# Changing an antibody Fv against the putative protein Wsv483

Target, putative Wsv483 (possibly a single domain of it): MAITYDEVWISTMREINICKDYIRNYEKKILSLEKELGIKASQLNEDMLKDKKIRKLYETKLALEREQERLKGLEELLK

Starting Fv: VH: QVQLLESGGGLVQPGRSLRLSCAASGFTLSSHDMHWVRQPPGKGLEWVSGSSKDGRFTVYADSVKGRFTISRDSAKNSLHLQMNSLRVEDTALYYCAKDHSDSSGGPLIDFWFDIWGQGTMVTVSS VL: AIRMTQSPSSLSASVGDRVTITCRASQSIYSFLNWYQQKPGKAPNLLIYAADLLQSGVPSRFSGSGSGTDFTLTISSLQPEDFATYYCQQSFDAPATFGGGTKVEIK

Structure prediction before any mutation:
Amino acid sequence: MAITYDEVWISTMREINICKDYIRNYEKKILSLEKELGIKASQLNEDMLKDKKIRKLYETKLALEREQERLKGLEELLK
Amino acid sequence: QVQLLESGGGLVQPGRSLRLSCAASGFTLSSHDMHWVRQPPGKGLEWVSGSSKDGRFTVYADSVKGRFTISRDSAKNSLHLQMNSLRVEDTALYYCAKDHSDSSGGPLIDFWFDIWGQGTMVTVSS
Amino acid sequence: AIRMTQSPSSLSASVGDRVTITCRASQSIYSFLNWYQQKPGKAPNLLIYAADLLQSGVPSRFSGSGSGTDFTLTISSLQPEDFATYYCQQSFDAPATFGGGTKVEIK
Repeated sequence: MAITYDEVWISTMREINICKDYIRNYEKKILSLEKELGIKASQLNEDMLKDKKIRKLYETKLALEREQERLKGLEELLK
Repeated sequence: QVQLLESGGGLVQPGRSLRLSCAASGFTLSSHDMHWVRQPPGKGLEWVSGSSKDGRFTVYADSVKGRFTISRDSAKNSLHLQMNSLRVEDTALYYCAKDHSDSSGGPLIDFWFDIWGQGTMVTVSS
Repeated sequence: AIRMTQSPSSLSASVGDRVTITCRASQSIYSFLNWYQQKPGKAPNLLIYAADLLQSGVPSRFSGSGSGTDFTLTISSLQPEDFATYYCQQSFDAPATFGGGTKVEIK
């Protein structure tokens, strides 16, 4: 069925690539913040979110997770 | 050892056909996106065609659409390029290239050419 | 198709020089840019993918930078084995497209 889906496939490929670029940038941001703060995003708890920079790490982790779900949805569309 | 070996090049007249083959060893072609890339003598690189690992999606450069067909032969672990209605401007060294396999396993073509064959020369001349 | 413009088309340099090659895309390709090295009579070798990531086995004197439309390949201290032609290639959209190449020659 390659011919019937060529244009949809290419358009979705562009969306997936943009989504992957966001994911890459969020991952870099998380690593930078973890290094600055000396904390892994996996170790966050509610008391730690009082700090503005730790809250930024948490928000970036959530943004990453949302983009990863968006990527998964886009990939499922082509299956 | 991962290797790609192209064959089927030669001298042909304009309007004729050739079929290129690319034999893969050291890996299974059906696990990787695969491409044809060409280089006219003394000139730069031009991507020609790509096939997704599952064969569901094929793409072509505008200059070859309708004339060239990329295909796979899983029994022979080989990639092929059927070239019809050949033109002088199709003269080039044709490389087979493996796409980088670091993708998350989606059906996408990544266009990262990490393993190349030695090329097979196609000359279109009267 | 996305046009890729490399500059310069050729350059002369000495061993030990810092060499910079640029690549410009006709539209944003985000970070989806690869660099290849090609020596005479040989197939290209992938040097850099995703604009700034080194392929396994590539010496650390090679580095890439840029995003959007403007990209740079830098060789920090040119070695005798680095005299070759370098190509950029966008991997954002089909058809994949290459720059015209930059030949690096001995001065």

The site is mostly helical. Target Trp9, Met13, Ile16 and Leu78 offer hydrophobic surface, while Arg14, Asn17, Asp21, Arg24 and Lys28 form a polar stretch. Antibody residues are marked HC (heavy chain) or LC (light chain), with sequential numbering along each chain.

At the start, the light chain covers the polar stretch. LC Phe32 and Phe92 meet target Asn17, LC Tyr30 and Ser31 meet target Asp21, and LC Asp52 and Asp93 form salt bridges. HC Arg56, Phe57 and Phe111 contact target Leu78, Trp9 and Met13, respectively.

All structures and binding changes here are a computational model's predictions, not experimental observations.

## HC D99T and L108K

As a result of HC D99T and L108K, predicted affinity is gained. In CDR-H3, HC Leu108 only grazes target Trp9 and Leu78. The lysine lies against target Met13 and Ile16 and hydrogen-bonds to Asn17, although it approaches the like charge of Lys20. HC Phe111 loses its contact with target Met13.

A long hydrocarbon stem with a polar tip plausibly suits this border between greasy and polar surface. HC 99 makes no lasting contact either way, but could contribute indirectly. Both changes enter the working design.

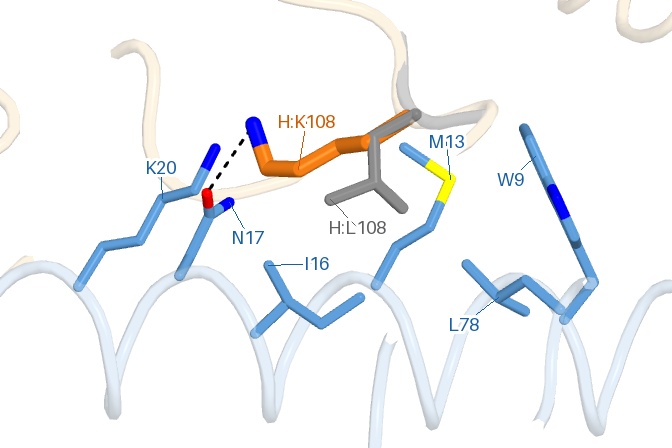
HC L108K, with the old side chain gray, the new one orange, and target residues including Met13, Ile16, Asn17 and Lys20 blue. The close-ups each come from a single predicted structure, whose polar contacts are dashed; only those that persist from model to model count as bonds in the text.

## HC G105V and W112E

For the HC G105V and W112E variant, computed affinity improves. HC Gly105 hardly reaches target Glu75, whereas valine packs against it, probably giving CDR-H3 useful extra contact surface. HC 112 has no steady target contact as either residue, and its share cannot be separated out. Both changes carry forward.

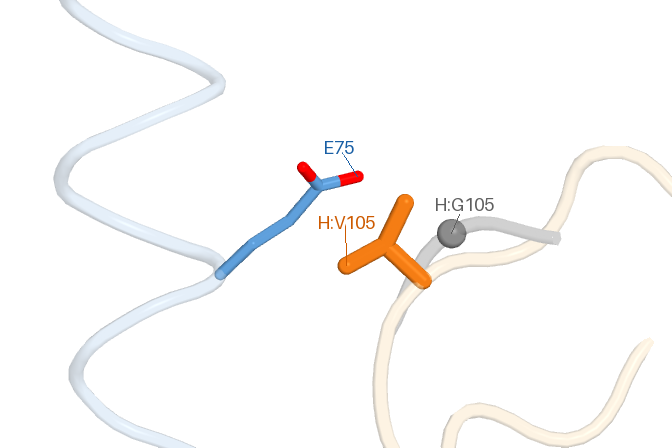
HC G105V beside target Glu75.

## LC S31V and F32W

With LC S31V and F32W in place, predicted binding falls. In CDR-L1, LC Ser31 hydrogen-bonds to target Asp21 through both backbone and side chain, while valine only packs against Asp21 and Arg24. LC Trp32 keeps the contact with target Asn17, adds a bond to its backbone and reaches Lys20. Those additions may not repay the lost bonds to the aspartate. The working design stays as it is.

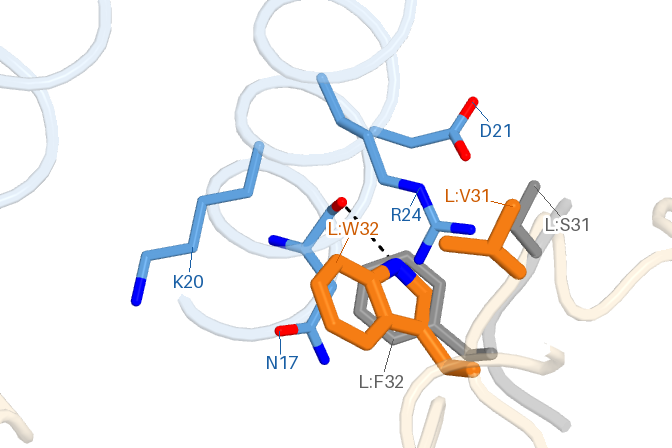
LC S31V and F32W with target Asn17, Lys20, Asp21 and Arg24.

## HC K108F and E112W

HC K108F and E112W cost modelled affinity and are not kept. HC Phe108 bonds to target Asn17 through its backbone but lacks the lysine's packing on Met13 and Ile16. The restored HC Trp112 has no steady contact.

The effects spread: HC Val105 and Ile109 gain contacts, HC Pro107 leaves target Leu78, and LC Ala50 and Asp52 lose their bonds to target Arg24. That suggests a shift across the interface.

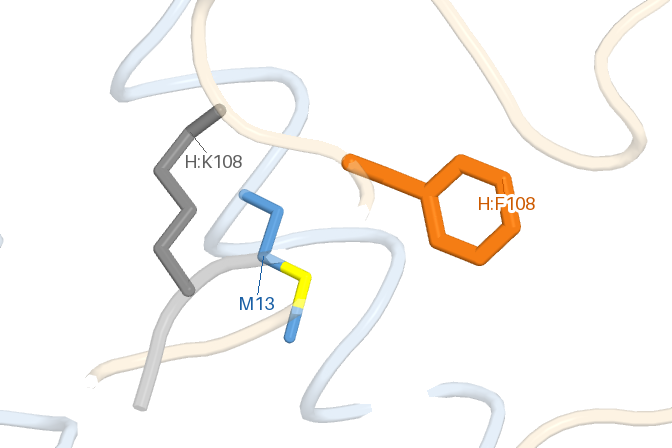
HC K108F near target Met13, with the old binder laid onto the new pose.

## LC F32N and D93E

For the LC F32N and D93E variant, predicted affinity declines sharply. LC Phe32 normally rests on target Asn17, and LC Asp93 in CDR-L3 pairs with target Arg14. Removing the ring or lengthening the acid could disturb that fit, but the variant cannot be placed reliably, so its contacts are unknown. It is dropped.

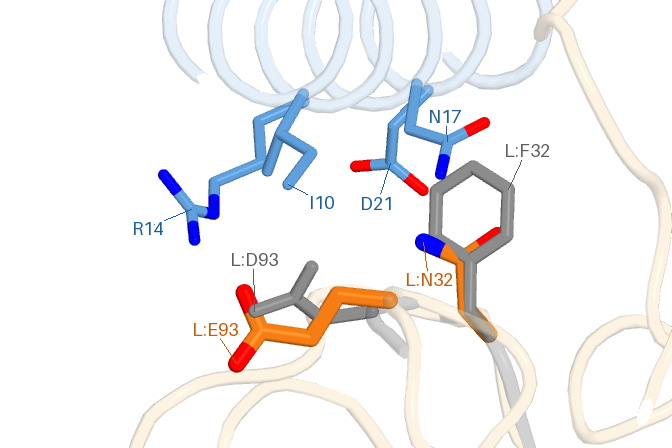
LC F32N and D93E laid onto the earlier pose, near target Ile10, Arg14, Asn17 and Asp21.

## HC K108A and E112Y

With HC K108A and E112Y in place, computed binding falls. HC Ala108 merely brushes target Trp9, Ile16 and Leu78, and is likely too short to replace the lysine's packing and its bond to Asn17. HC Tyr112 finds no steady partner. Neither change is kept.

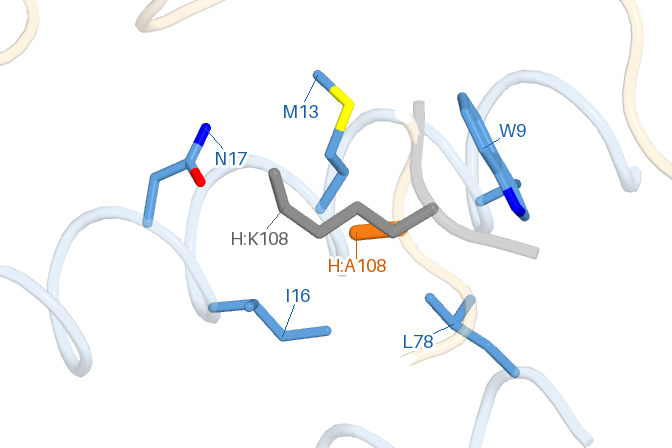
HC K108A among target Trp9, Met13, Ile16, Asn17 and Leu78.

## HC K108Q and LC F92W

As a result of HC K108Q and LC F92W, much predicted affinity is lost. In the working design, LC Phe92 sits against target Arg14, Asn17 and Ile18, with a backbone bond to Asn17. Tryptophan may crowd that spot, while glutamine shortens and neutralizes HC 108. No trustworthy pose emerges to test either idea, and the pair is discarded.

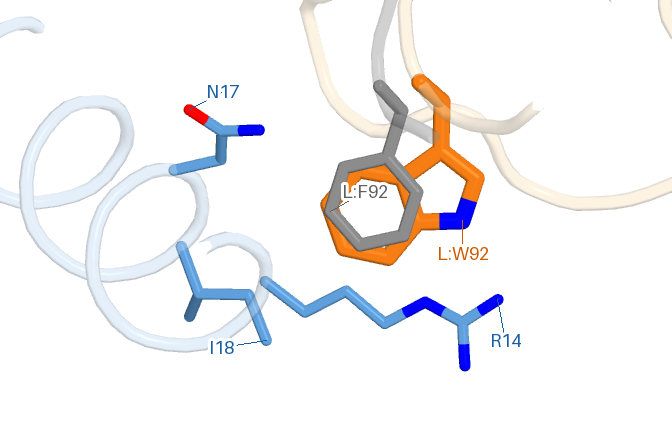
LC F92W with target Arg14, Asn17 and Ile18.

## HC K108L and LC F32T

For the HC K108L and LC F32T variant, modelled affinity declines steeply. It removes two groups that meet target Asn17, the HC lysine's amine and the LC phenyl ring. That double loss is a possible cause, though the new binding arrangement is uncertain. The working design is unchanged.

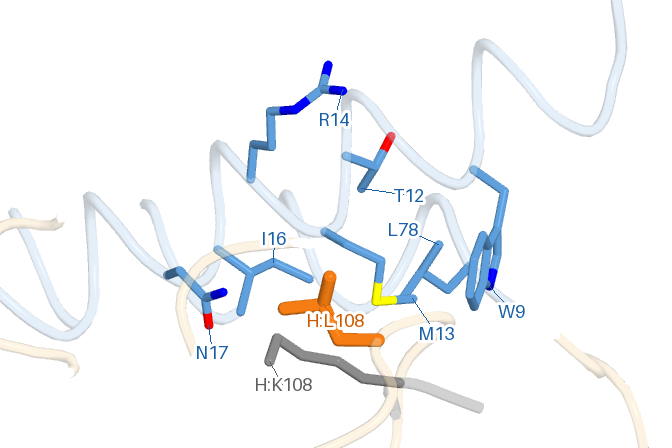
HC K108L laid onto the earlier pose, with target residues including Met13, Ile16 and Asn17.

## HC K108M and LC A51S

With HC K108M and LC A51S in place, predicted binding falls a long way. Methionine preserves the packing on target Met13 and Ile16 but loses the hydrogen bond to Asn17, suggesting that the lysine's polar tip matters. In CDR-L2, LC Ser51 loses alanine's faint contact with target Arg24. These modest differences do not fully explain so large a drop. Both changes are left behind.

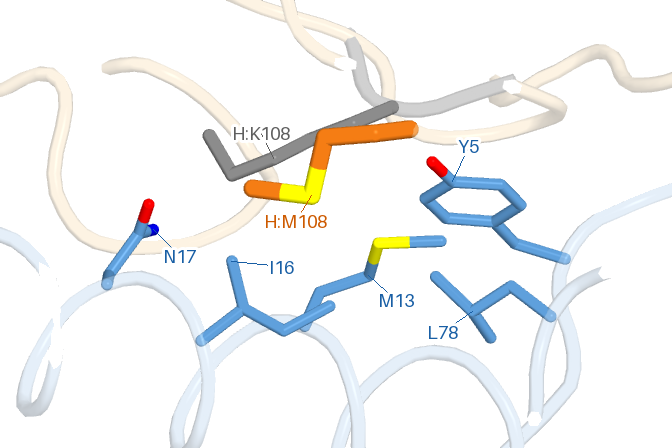
HC K108M with target Tyr5, Met13, Ile16, Asn17 and Leu78.

## LC Y30Q and F32L

LC Y30Q and F32L bring a large loss of computed affinity and are set aside. The ring of LC Tyr30 covers target Ile18 and Asp21, and that of LC Phe32 covers target Asn17. Glutamine and leucine may be poor substitutes for these flat surfaces, but the model gives no dependable picture of their contacts.

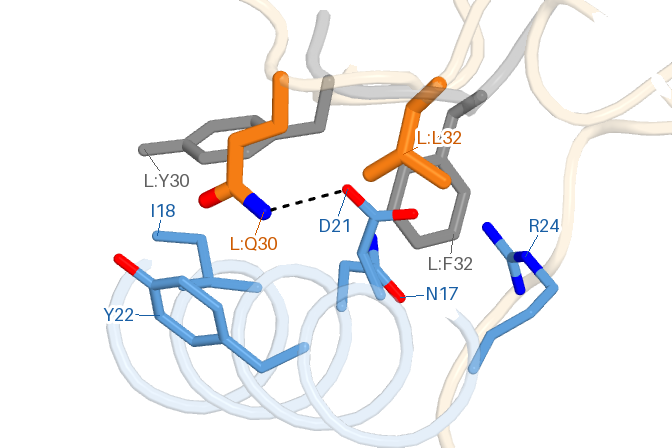
LC Y30Q and F32L near target Asn17, Ile18, Asp21, Tyr22 and Arg24.

## LC Y30R and S31P

For the LC Y30R and S31P variant, expected affinity declines greatly. Arginine might look attractive near target Asp21, but it replaces a ring that also packs against Ile18. Proline has neither serine's hydroxyl nor a backbone NH to offer that aspartate. With the pose unresolved, these remain chemical inferences. The variant is not retained.

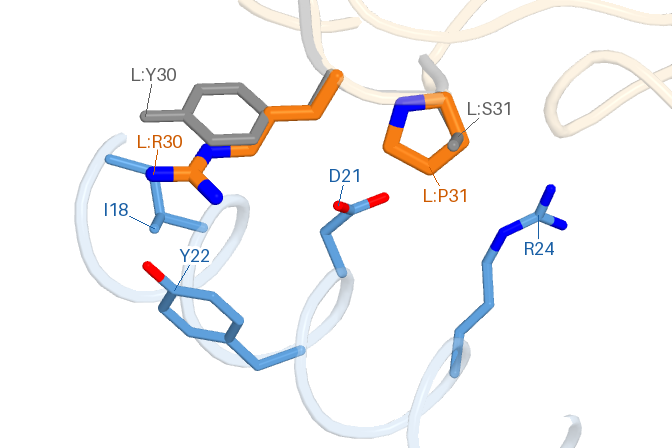
LC Y30R and S31P laid onto the earlier pose, beside target Ile18, Asp21, Tyr22 and Arg24.

## LC Y30D and D93P

With LC Y30D and D93P in place, predicted binding falls sharply, and the pair is dropped. The model does not settle on a complex. Judging from the old contacts, LC Asp30 would put negative charge near target Asp21, and LC Pro93 would forfeit the salt bridge to target Arg14.

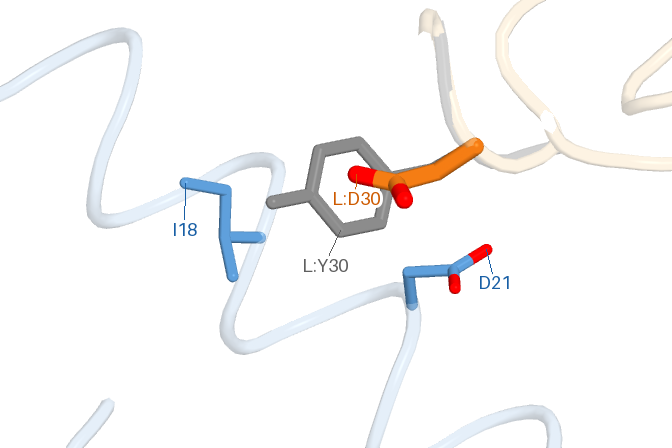
LC Y30D laid onto the earlier pose, next to target Ile18 and Asp21.

## LC Y30A and F92Y

As a result of LC Y30A and F92Y, a great deal of modelled affinity is lost. Alanine removes most of the side chain covering target Ile18 and Asp21, while tyrosine adds a hydroxyl to the ring lying against Arg14, Asn17 and Ile18. Either could hurt, and the placement is too uncertain to say which. Neither carries forward.

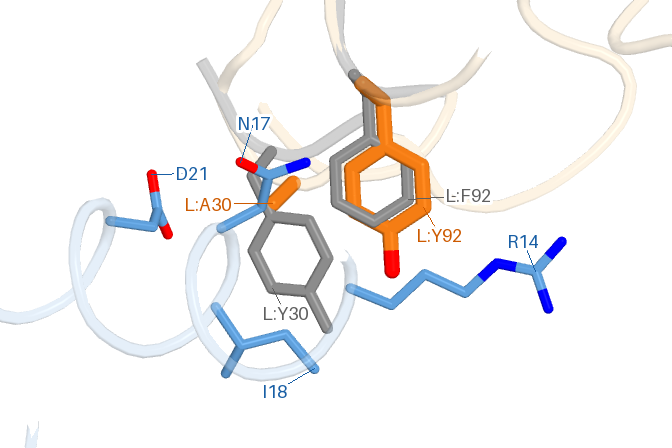
LC Y30A and F92Y with target Arg14, Asn17, Ile18 and Asp21.

## HC P107S and LC A94V

For the HC P107S and LC A94V variant, predicted affinity improves. HC Pro107 simply rests on target Leu78. Serine hydrogen-bonds to that residue's backbone and uses its own backbone to bond to target Trp9, while HC Val105 and Lys108 take up packing on target Leu78.

In CDR-L3, LC Val94 reaches target Ile10, where alanine has no steady contact. The new polar bonds and the added hydrophobic contact may both help. Both changes join the working design.

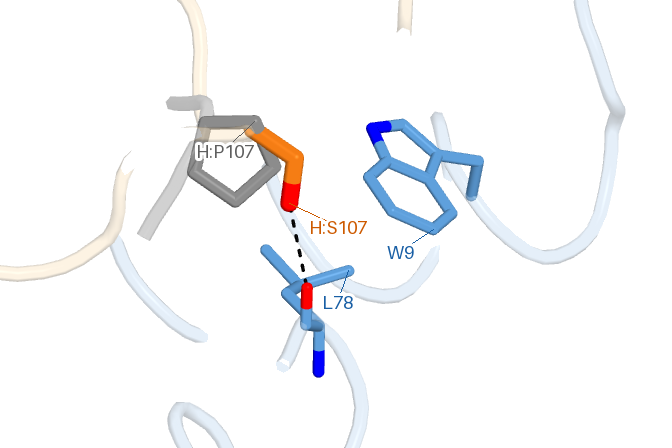
HC P107S with target Trp9 and Leu78.

## HC S107V and LC S31E

With HC S107V and LC S31E in place, computed binding falls steeply. HC Val107 keeps the backbone bond to target Trp9 but trades the hydrogen bond to Leu78 for packing, and HC Val105 and Lys108 lose hold of that leucine. LC Glu31 gains a salt bridge to target Arg24, yet replaces the bonds to Asp21 with a likely charge repulsion. The working design keeps both serines.

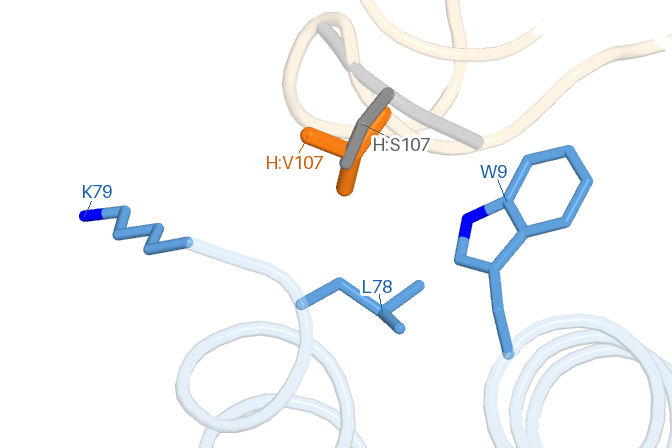
HC S107V beside target Trp9, Leu78 and Lys79.

## LC F32S and A50E

LC F32S and A50E lower predicted affinity and are not adopted. LC Ser32 scarcely reaches target Asn17. LC Glu50 keeps alanine's backbone bond to target Arg24 without forming a salt bridge. New packing by LC Ser31 on target Arg24 and LC Asp93 on target Arg14 apparently does not compensate, and the missing ring is a likely cost.

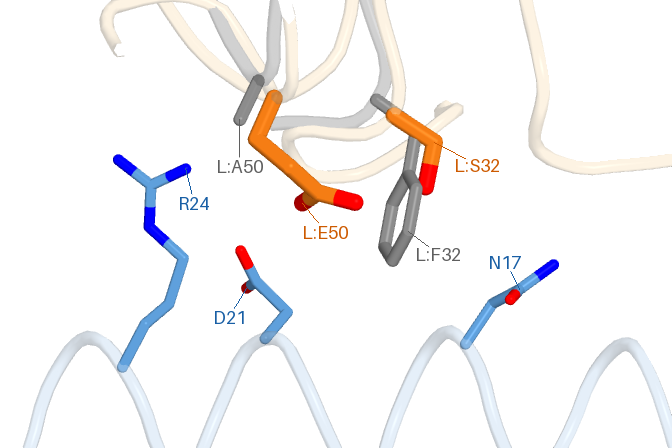
LC F32S and A50E with target Asn17, Asp21 and Arg24.

## HC R56K and LC F32Y

For the HC R56K and LC F32Y variant, modelled affinity holds roughly steady. LC Tyr32 preserves the ring's packing on target Asn17 and adds a bond to its backbone. In CDR-H2, HC Arg56 by now only skims target Leu78 and Lys79, and its replacement skims just the latter. Both conservative changes seem tolerated, but with no clear gain the working design stays put.

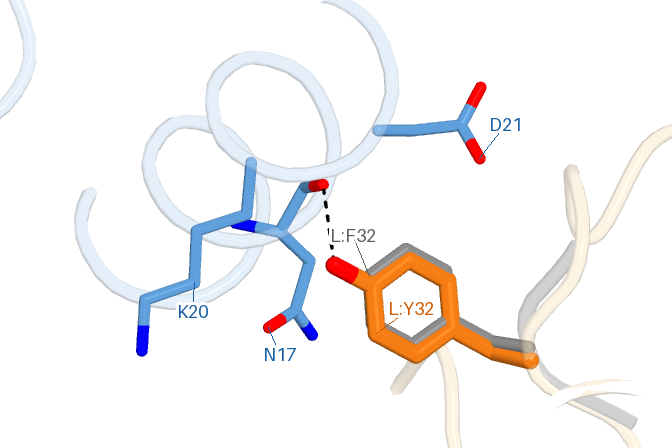
LC F32Y near target Asn17, Lys20 and Asp21.

## HC V105G and K108E

With HC V105G and K108E in place, predicted binding falls. Glycine gives up the packing on target Glu75 and Leu78. HC Glu108 still lies against target Met13 and Ile16 and gains a salt bridge to Lys20, but it loses Asn17 and Leu78 and sits against the like-charged Glu75. LC Val94 also loses target Ile10. The new charge pair seems insufficient to offset all this, and neither change is kept.

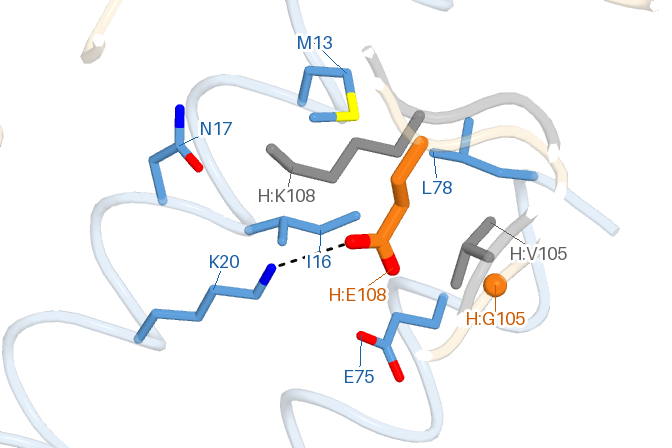
HC V105G and K108E with target Met13, Ile16, Asn17, Lys20, Glu75 and Leu78.

## The resulting design and what the target wants

The best design carries HC D99T, G105V, P107S, L108K and W112E, plus LC A94V. It is predicted to bind far better than the starting Fv, with a confidently modelled interface.

Final Fv: VH: QVQLLESGGGLVQPGRSLRLSCAASGFTLSSHDMHWVRQPPGKGLEWVSGSSKDGRFTVYADSVKGRFTISRDSAKNSLHLQMNSLRVEDTALYYCAKTHSDSSVGSKIDFEFDIWGQGTMVTVSS VL: AIRMTQSPSSLSASVGDRVTITCRASQSIYSFLNWYQQKPGKAPNLLIYAADLLQSGVPSRFSGSGSGTDFTLTISSLQPEDFATYYCQQSFDVPATFGGGTKVEIK

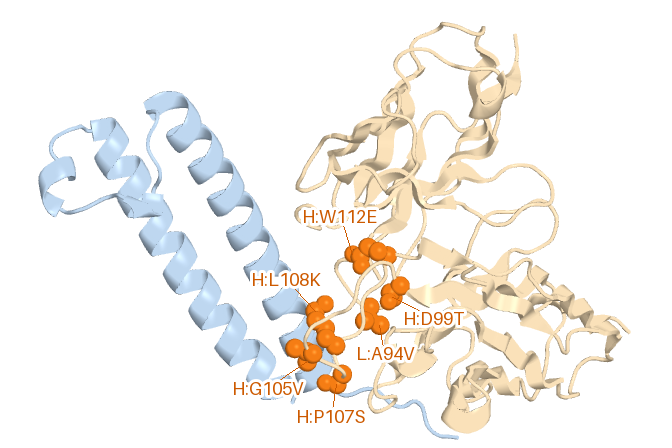
The whole final complex, with the target pale blue, the binder pale orange and side chains that differ from the start as orange spheres.

Every variant pairs two changes, so preferences at single positions are inferences. In CDR-H3, the predictions favor lysine at HC 108, with its stem on target Met13, Ile16 and Leu78 and its tip bonded to Asn17. They also favor a compact hydrophobic residue at HC 105 and a small hydrogen-bond donor at HC 107, both engaging target Leu78. HC Thr99 and Glu112 come along without a clear interface role.

On the light chain, the predictions favor tyrosine at LC 30, serine at LC 31 facing target Asp21, phenylalanine or tyrosine at LC 32, and phenylalanine at LC 92. Aspartates at LC 52 and 93 answer the target's Arg24, Lys28 and Arg14, and valine at LC 94 reaches target Ile10.

The predictions argue against stripping the CDR-L1 rings, placing acids beside target Asp21, or giving up the hydrogen bonds to target Asn17, Asp21 and Leu78 in exchange for extra packing or a new salt bridge.